The target is the epsilon subunit of DNA polymerase III, the proofreading exonuclease of bacterial replication.

Target sequence: MKTSFTAIDFETATSHHICSVGIVTFENGEIIDEYHALIKPPNNEYNWHNIKVHGITERHTQNMPSFNEIYPEIKKRIHGKTLVAHNESFDRNVLTKTMRDYSIDYSELNIAEKWVCTMKIYKAKGYKPANLNACCQQNNIQLEHHQALSDARACGKLFLIA

Starting binder, an 86-residue minibinder: MTEEELEEEFEDFFRKVKEYSGIELTDDQKEQYESYLLDMAKDIPDEDLKDNSDYALEVFGEEVIEKLEDAFAELIKAIKEYLRSQ

Predicted starting complex, target first:
Amino acid sequence: MKTSFTAIDFETATSHHICSVGIVTFENGEIIDEYHALIKPPNNEYNWHNIKVHGITERHTQNMPSFNEIYPEIKKRIHGKTLVAHNESFDRNVLTKTMRDYSIDYSELNIAEKWVCTMKIYKAKGYKPANLNACCQQNNIQLEHHQALSDARACGKLFLIA
Amino acid sequence: MTEEELEEEFEDFFRKVKEYSGIELTDDQKEQYESYLLDMAKDIPDEDLKDNSDYALEVFGEEVIEKLEDAFAELIKAIKEYLRSQ
């Protein structure tokens, strides 16, 4: 149920290439772990619209680890967990394609093929719109929008009160 | 649907972006955004594509999202039709 779950959010540079991750683990209604990392995407390459949305640029990631270097930190936090994301099909696709690029088998994470989607939960509650910012505003949840850790934390809080 | 027909759909969309937001994209910016929408249409389940409109349109300004939703939906429909014909 909602006693143990892990909220996750990715920011992308271009295509499915991850440039930031936020992971927040909840147990019994309390945050017990928070993890945030900047990630150097392949060739440190960005498209304009992603930069405009989240503010992360080549300068921020030029000296950061690549995905395969940081993957152990990600795996240890999400392995075997109930994953939660706002608009989960986006984040799940990003993770799946990235793992494939590095020849890492998705099955080693021992997690569900589909994750819990807070956007779908809040649409079912009648929210219009049901984007992360709108849901947070209606529920007085603090949000630094498009910052991966803040987004993941807010997503987890939305799941707690759903 | 042909590539040329799809390009006309993108041009119509970018014209509305400029009209509602004032943002005029360069050719390179247009190509990058087109590639992004093609990937989204390929990779995201059809039932979830509507939910991605806010995220896709946010770059043009939160205040224009509602104004662009109908045009965006028509563009996504065109992209899906193009992909099916390939």

The site spans the target's helical Trp48 and His49, a stretch from Asn87 to Lys97, and a lysine-rich flank leading to Asn131 and His146. Structures and binding effects alike are predictions from modelled interfaces, not measurements. Each round mutates the incumbent, the best binder so far.

## Round 1

Problem: With Gln29 to Met, Ile44 to Leu, Asp54 to Tyr and Glu58 to Leu, does the binder bind better or worse?

Solution: Worse, by prediction, so the start stays. Met29 in helix 2 keeps its contacts with target Trp48, while loop residue 44 shifts from target Asn93 to Ser89. In helix 3, positions 54 and 58 lose hydrogen bonds to target Asn131 and His146. Those losses may matter, but no mutation is isolated.

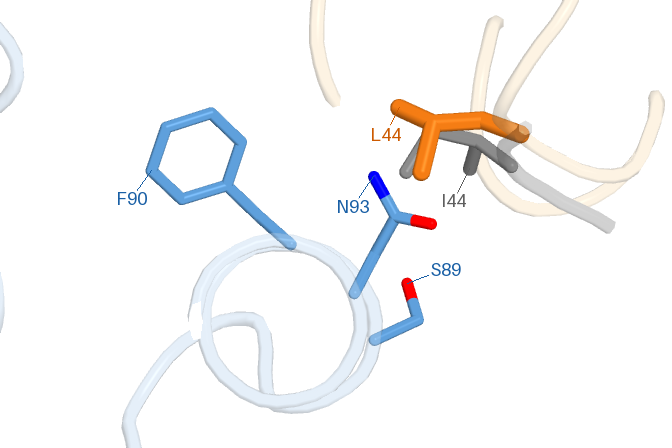
Ile44 to Leu near target Ser89, Phe90 and Asn93, with the old side chain gray, the new orange and target residues blue. In every panel, a dashed line is a polar contact in that particular model; a bond that most other predictions lack is treated as absent in the text.

## Round 2

Problem: What is the verdict on Tyr36 to Asp?

Solution: Predicted neutral, and it is not kept. In helix 2, tyrosine packs against target His49; aspartate adds hydrogen bonds to target Thr14, Ser15, Asn47, His49 and Asn50. Burying a charge and losing the salt bridge from binder Glu47 to target Lys114 may offset these gains.

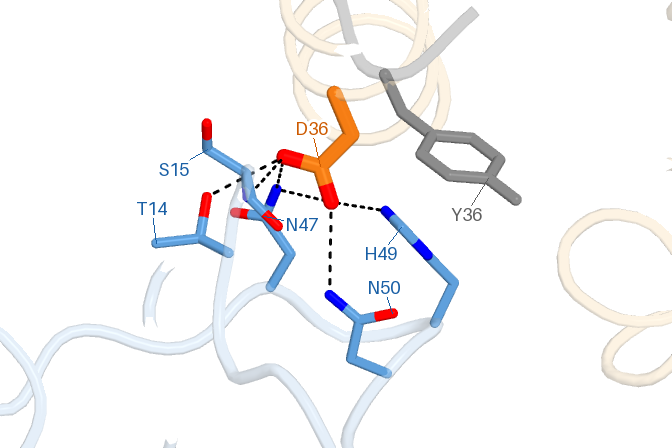
Tyr36 to Asp among target Thr14, Ser15, Asn47, His49 and Asn50.

## Round 3

Problem: Following Asp54 to Tyr alone, how does the binder compare?

Solution: It is predicted to bind better and becomes the incumbent. Position 54 gives up its hydrogen bond to target Asn131 but still packs there, and neighbouring binder Tyr55 gains one to the backbone of target Leu132. A broad ring may suit this surface, which suggests that round 1 suffered from the accompanying mutations.

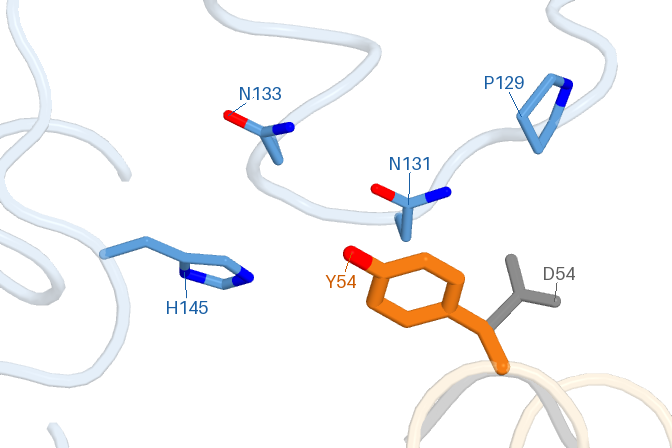
Asp54 to Tyr beside target Pro129, Asn131, Asn133 and His145.

## Round 4

Problem: What do Gln29 to Met, Asp43 to Gly, Ile44 to Leu and Pro45 to Glu do to the interaction?

Solution: They loosen it greatly in the model and are dropped. Gly43, in helix 2, loses the salt bridge to target Lys97. In the loop, Leu44 gains packing on target Ser89 and Asn93, but Glu45 loses proline's contact with Ser89. Met29 still meets target Trp48. The blame cannot be apportioned.

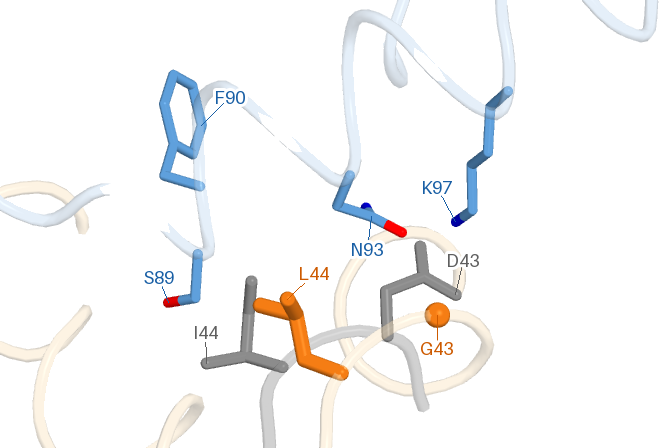
Ile44 to Leu and Asp43 to Gly near target Ser89, Phe90, Asn93 and Lys97.

## Round 5

Problem: What consequence do Tyr36 to Asp, Ile44 to Leu and Pro45 to Glu have?

Solution: Predicted binding weakens, and the incumbent stays. Asp36 hydrogen-bonds to target Ser15 and His49, and Leu44 packs as in round 4. Glu45 again leaves target Ser89, making the loss of the rigid proline a suspect.

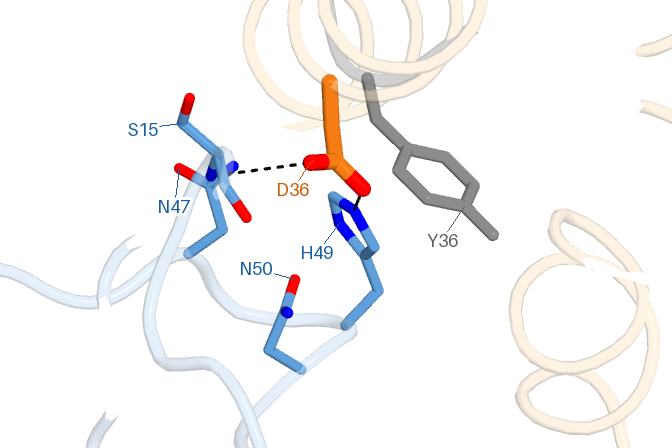
Tyr36 to Asp with target Ser15, Asn47, His49 and Asn50.

## Round 6

Problem: Is Tyr33 to Phe an upgrade or a downgrade?

Solution: A predicted downgrade, so Tyr33 stays. Either ring packs from helix 2 against target His49, so local contacts do not explain the hydroxyl's value. Farther away, binder Tyr55 loses its contacts with target Met119 and Leu132.

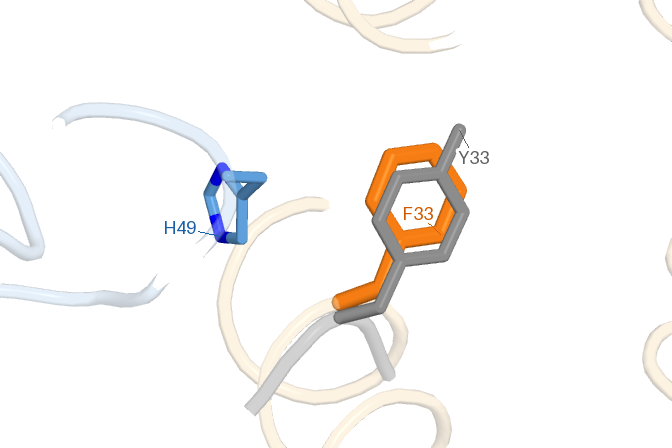
Tyr33 to Phe against target His49.

## Round 7

Problem: Is the Phe60 to Gln variant a better or worse candidate to order?

Solution: Far worse in predicted binding, and it is discarded. Phe60 in helix 3 only grazes target Trp48, and glutamine makes no lasting contact. Binder Gln29 and Val59 also lose contacts with Trp48, so the hydrophobic ring may support the helices around that tryptophan.

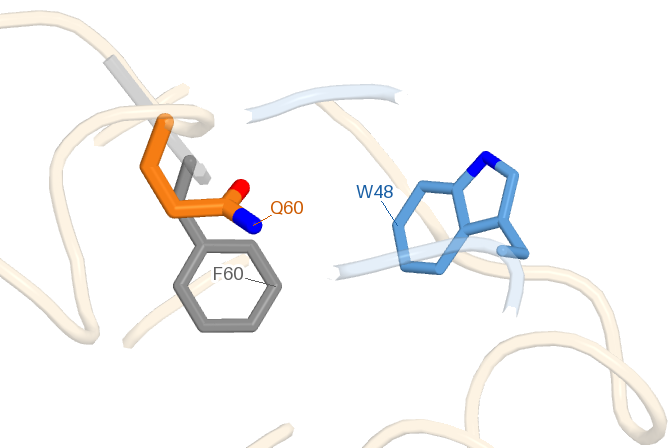
Phe60 to Gln near target Trp48.

## Round 8

Problem: What is the verdict on Leu25 to Lys, Asp43 to Glu, Pro45 to Arg and Asp51 to Val?

Solution: Highly detrimental by prediction, so none is kept. In the incumbent, loop residues Leu25 and Pro45 rest on target Trp48 and Ser89, while Asp43 and helix 3's Asp51 pair with target Lys97 and Lys123. The variant cannot be placed reliably. Adding positive charge near so many lysines is one possible cause.

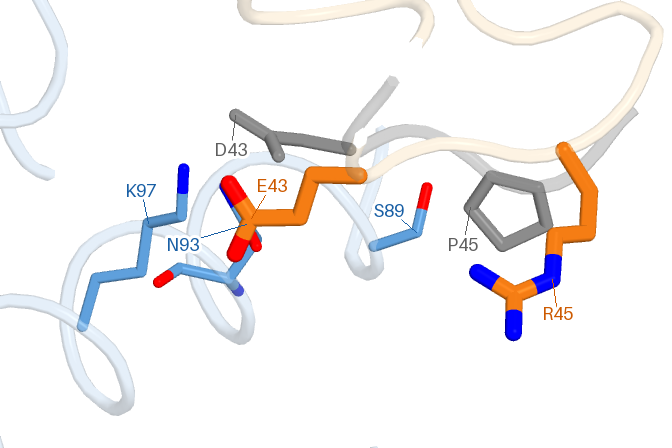
Asp43 to Glu and Pro45 to Arg, laid onto the earlier pose near target Ser89, Asn93 and Lys97.

## Round 9

Problem: How does the binder compare after Pro45 to Phe?

Solution: It is predicted to bind far worse, and proline stays. Phenylalanine loses the packing on target Ser89 and finds no replacement. Every substitution tried here accompanies a loss, suggesting that proline shapes the loop before helix 3.

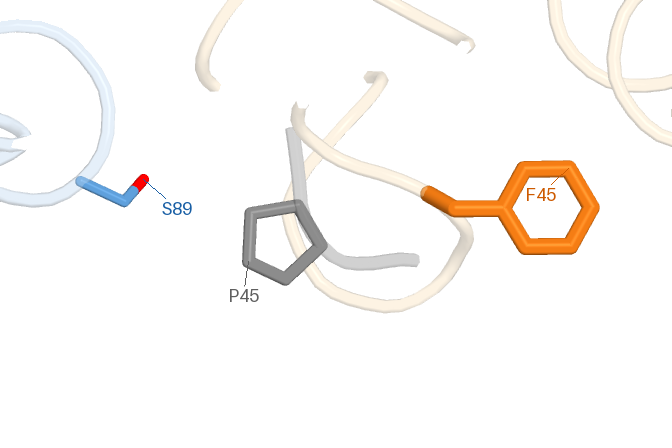
Pro45 to Phe near target Ser89.

## Round 10

Problem: What do Ile44 to Leu, Tyr55 to Glu and Ile76 to Met do to the interaction?

Solution: They tighten it in the model, and all carry forward. Leu44 packs on target Ser89 and Asn93, where isoleucine makes only glancing contacts. Glu55, in helix 3, trades target Met119 and Leu132 for Phe90. Position 76, in helix 4, stays off the interface. Binder Asp39 gains hydrogen bonds to target His16, so the benefit may be partly indirect; no single mutation earns the credit.

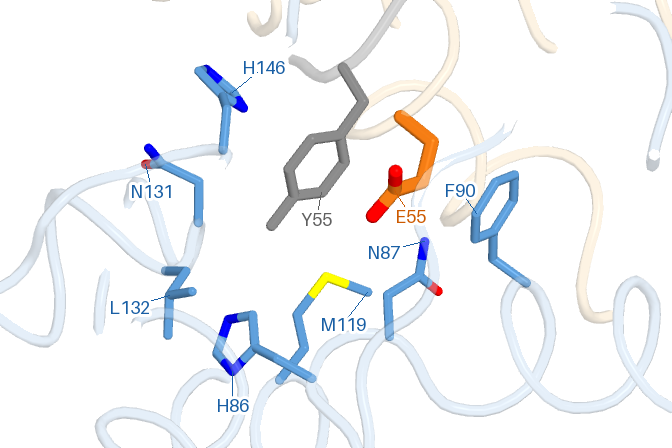
Tyr55 to Glu among target His86, Asn87, Phe90, Met119 and Leu132.

## Round 11

Problem: What follows from Tyr36 to Met, Asp43 to Asn, Asp48 to Ile and Phe60 to Leu?

Solution: Predicted binding becomes much weaker, and the incumbent stands. No dependable pose emerges. The mutations remove rings near target His49 and Trp48, plus the charges pairing Asp43 with target Lys97 and Arg100 and helix 3's Asp48 with target Arg92 and Lys120. Any of these could contribute.

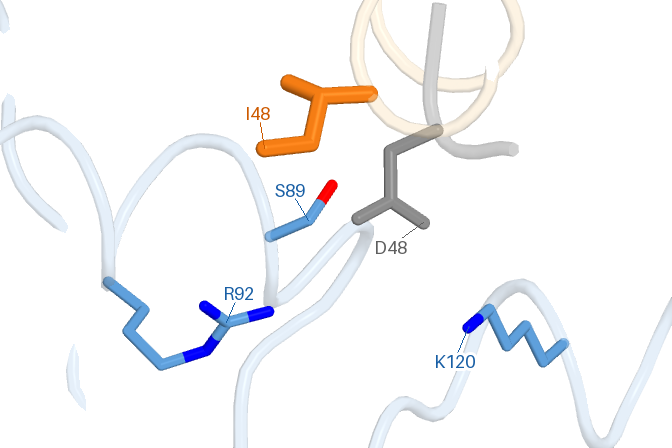
Asp48 to Ile with target Ser89, Arg92 and Lys120.

## Round 12

Problem: Are Gln32 to Gly, Asp48 to Leu, Asn52 to Ala and Glu62 to Arg an upgrade or a downgrade?

Solution: A large predicted downgrade, and they are dropped. The pose shifts. Gly32 in helix 2 lets go of target Trp48, and Leu48 swaps salt bridges for packing on target Met119 and Lys120. Ala52 in helix 3 loses a hydrogen bond to target Ser89, as does Arg62 in helix 4 with target Asn131 and Asn133. Packing apparently cannot replace so much polar pairing.

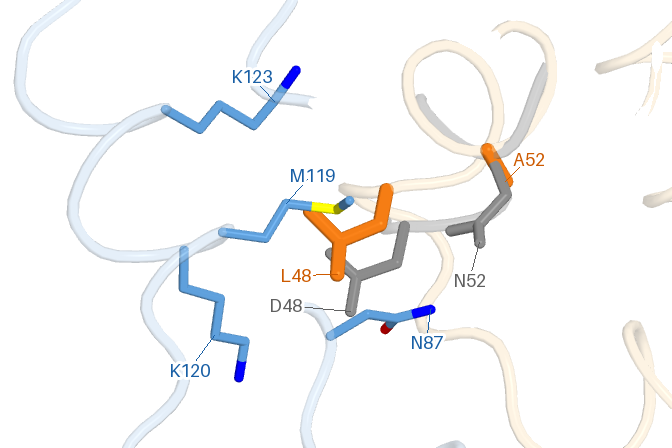
Asp48 to Leu and Asn52 to Ala near target Asn87, Met119, Lys120 and Lys123, with the old binder laid onto the new pose.

## Round 13

Problem: With Tyr36 to Asp, Lys42 to Asp, Asp43 to Gly and Val59 to Ala, is binding better or worse?

Solution: Better, by prediction, giving a new incumbent. Asp36 makes the hydrogen bonds seen in round 2. Gly43 forfeits its salt bridges, while Asp42, also in helix 2, brushes target Lys97 and may compensate. In helix 3, the smaller Ala59 packs less widely but gains a backbone hydrogen bond to target Lys52, and binder Phe60 settles on target Trp48. The gain belongs to the combination.

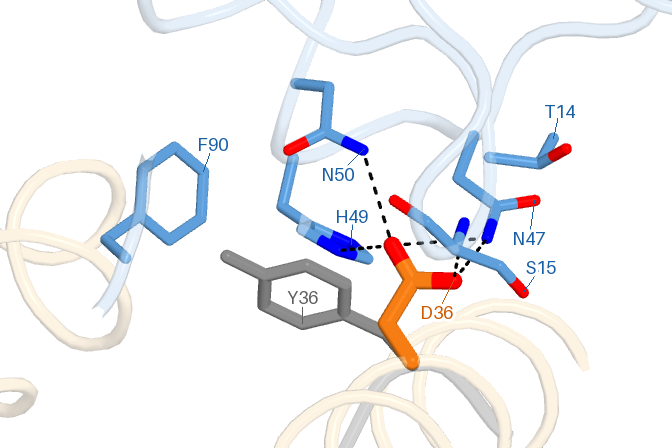
Tyr36 to Asp with target Thr14, Ser15, Asn47, His49, Asn50 and Phe90.

## Round 14

Problem: What is the verdict on Asp39 to Arg, Glu55 to His and Glu58 to Phe?

Solution: Strongly detrimental in the model, so none is kept. Arg39, in helix 2, reaches target Thr14 but loses the bonds to target His16 and Lys97. Phe58 still packs but loses hydrogen bonds to target His145 and His146. His55 stays on target Phe90 and removes a like charge near target Asp91, a relief that the other losses probably outweigh.

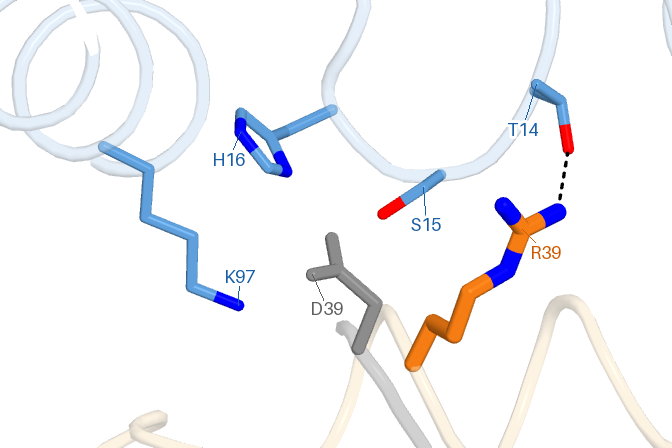
Asp39 to Arg near target Thr14, Ser15, His16 and Lys97.

## Round 15

Problem: How does the binder compare following Glu66 to Pro?

Solution: It is predicted to bind comparably, and Glu66 stays. This helix 4 position loses its packing on target Lys128 and Pro129, while binder Asp42 gains a salt bridge to target Lys97. The lost contact may be minor or offset.

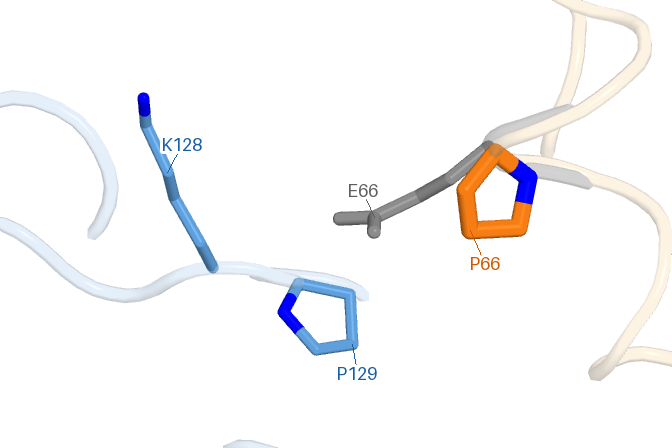
Glu66 to Pro near target Lys128 and Pro129.

## Round 16

Problem: What does Ile23 to Leu do to the interaction?

Solution: Nothing notable is predicted, and Ile23 stays. This loop residue only skims target Lys52, so losing that touch to a similar side chain probably costs little.

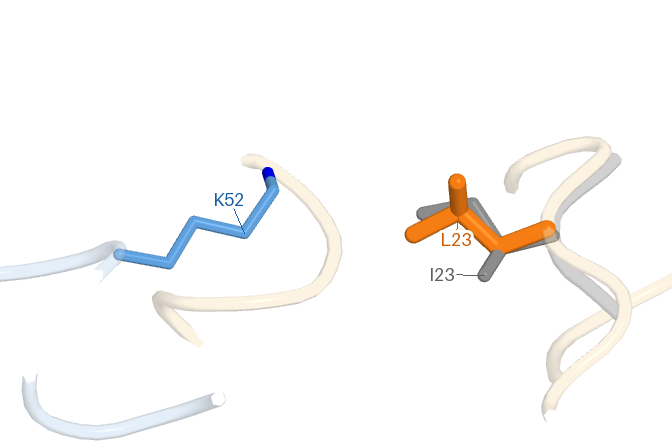
Ile23 to Leu near target Lys52.

## What the target wants

The best design comes from round 13 and carries the mutations of rounds 3, 10 and 13. It is predicted to bind far better than the start, with a confidently modelled interface.

Final binder: MTEEELEEEFEDFFRKVKEYSGIELTDDQKEQYESDLLDMADGLPDEDLKDNSYEALEAFGEEVIEKLEDAFAELMKAIKEYLRSQ

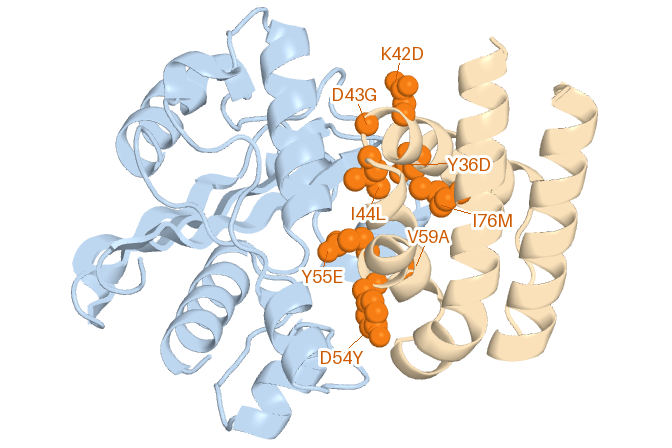
The final complex, with the target pale blue, the binder pale orange and side chains that differ from the start as orange spheres.

The predictions favor enclosing target Trp48 and His49 with the binder's hydrophobic Leu25 and Phe60, its Gln29 and Gln32, and Tyr33 with its hydroxyl intact. They also favor binder Tyr54 against target Met119, Pro129 and Asn131, and proline at loop position 45.

Elsewhere the favored side chains are mostly acidic or polar. Binder Asp39, Asp48 and Asp51 pair with target Lys97, Lys120 and Lys123, while Asn52, Glu58 and Glu62 hydrogen-bond to the target's Ser89, His146 and Asn133 respectively. Evidence for these comes from grouped mutations, as do the gains involving Asp36, Leu44 and a small residue at 59.

The predictions argue against replacing Pro45, making position 60 polar, or exchanging several interface acids for hydrophobic or positive side chains.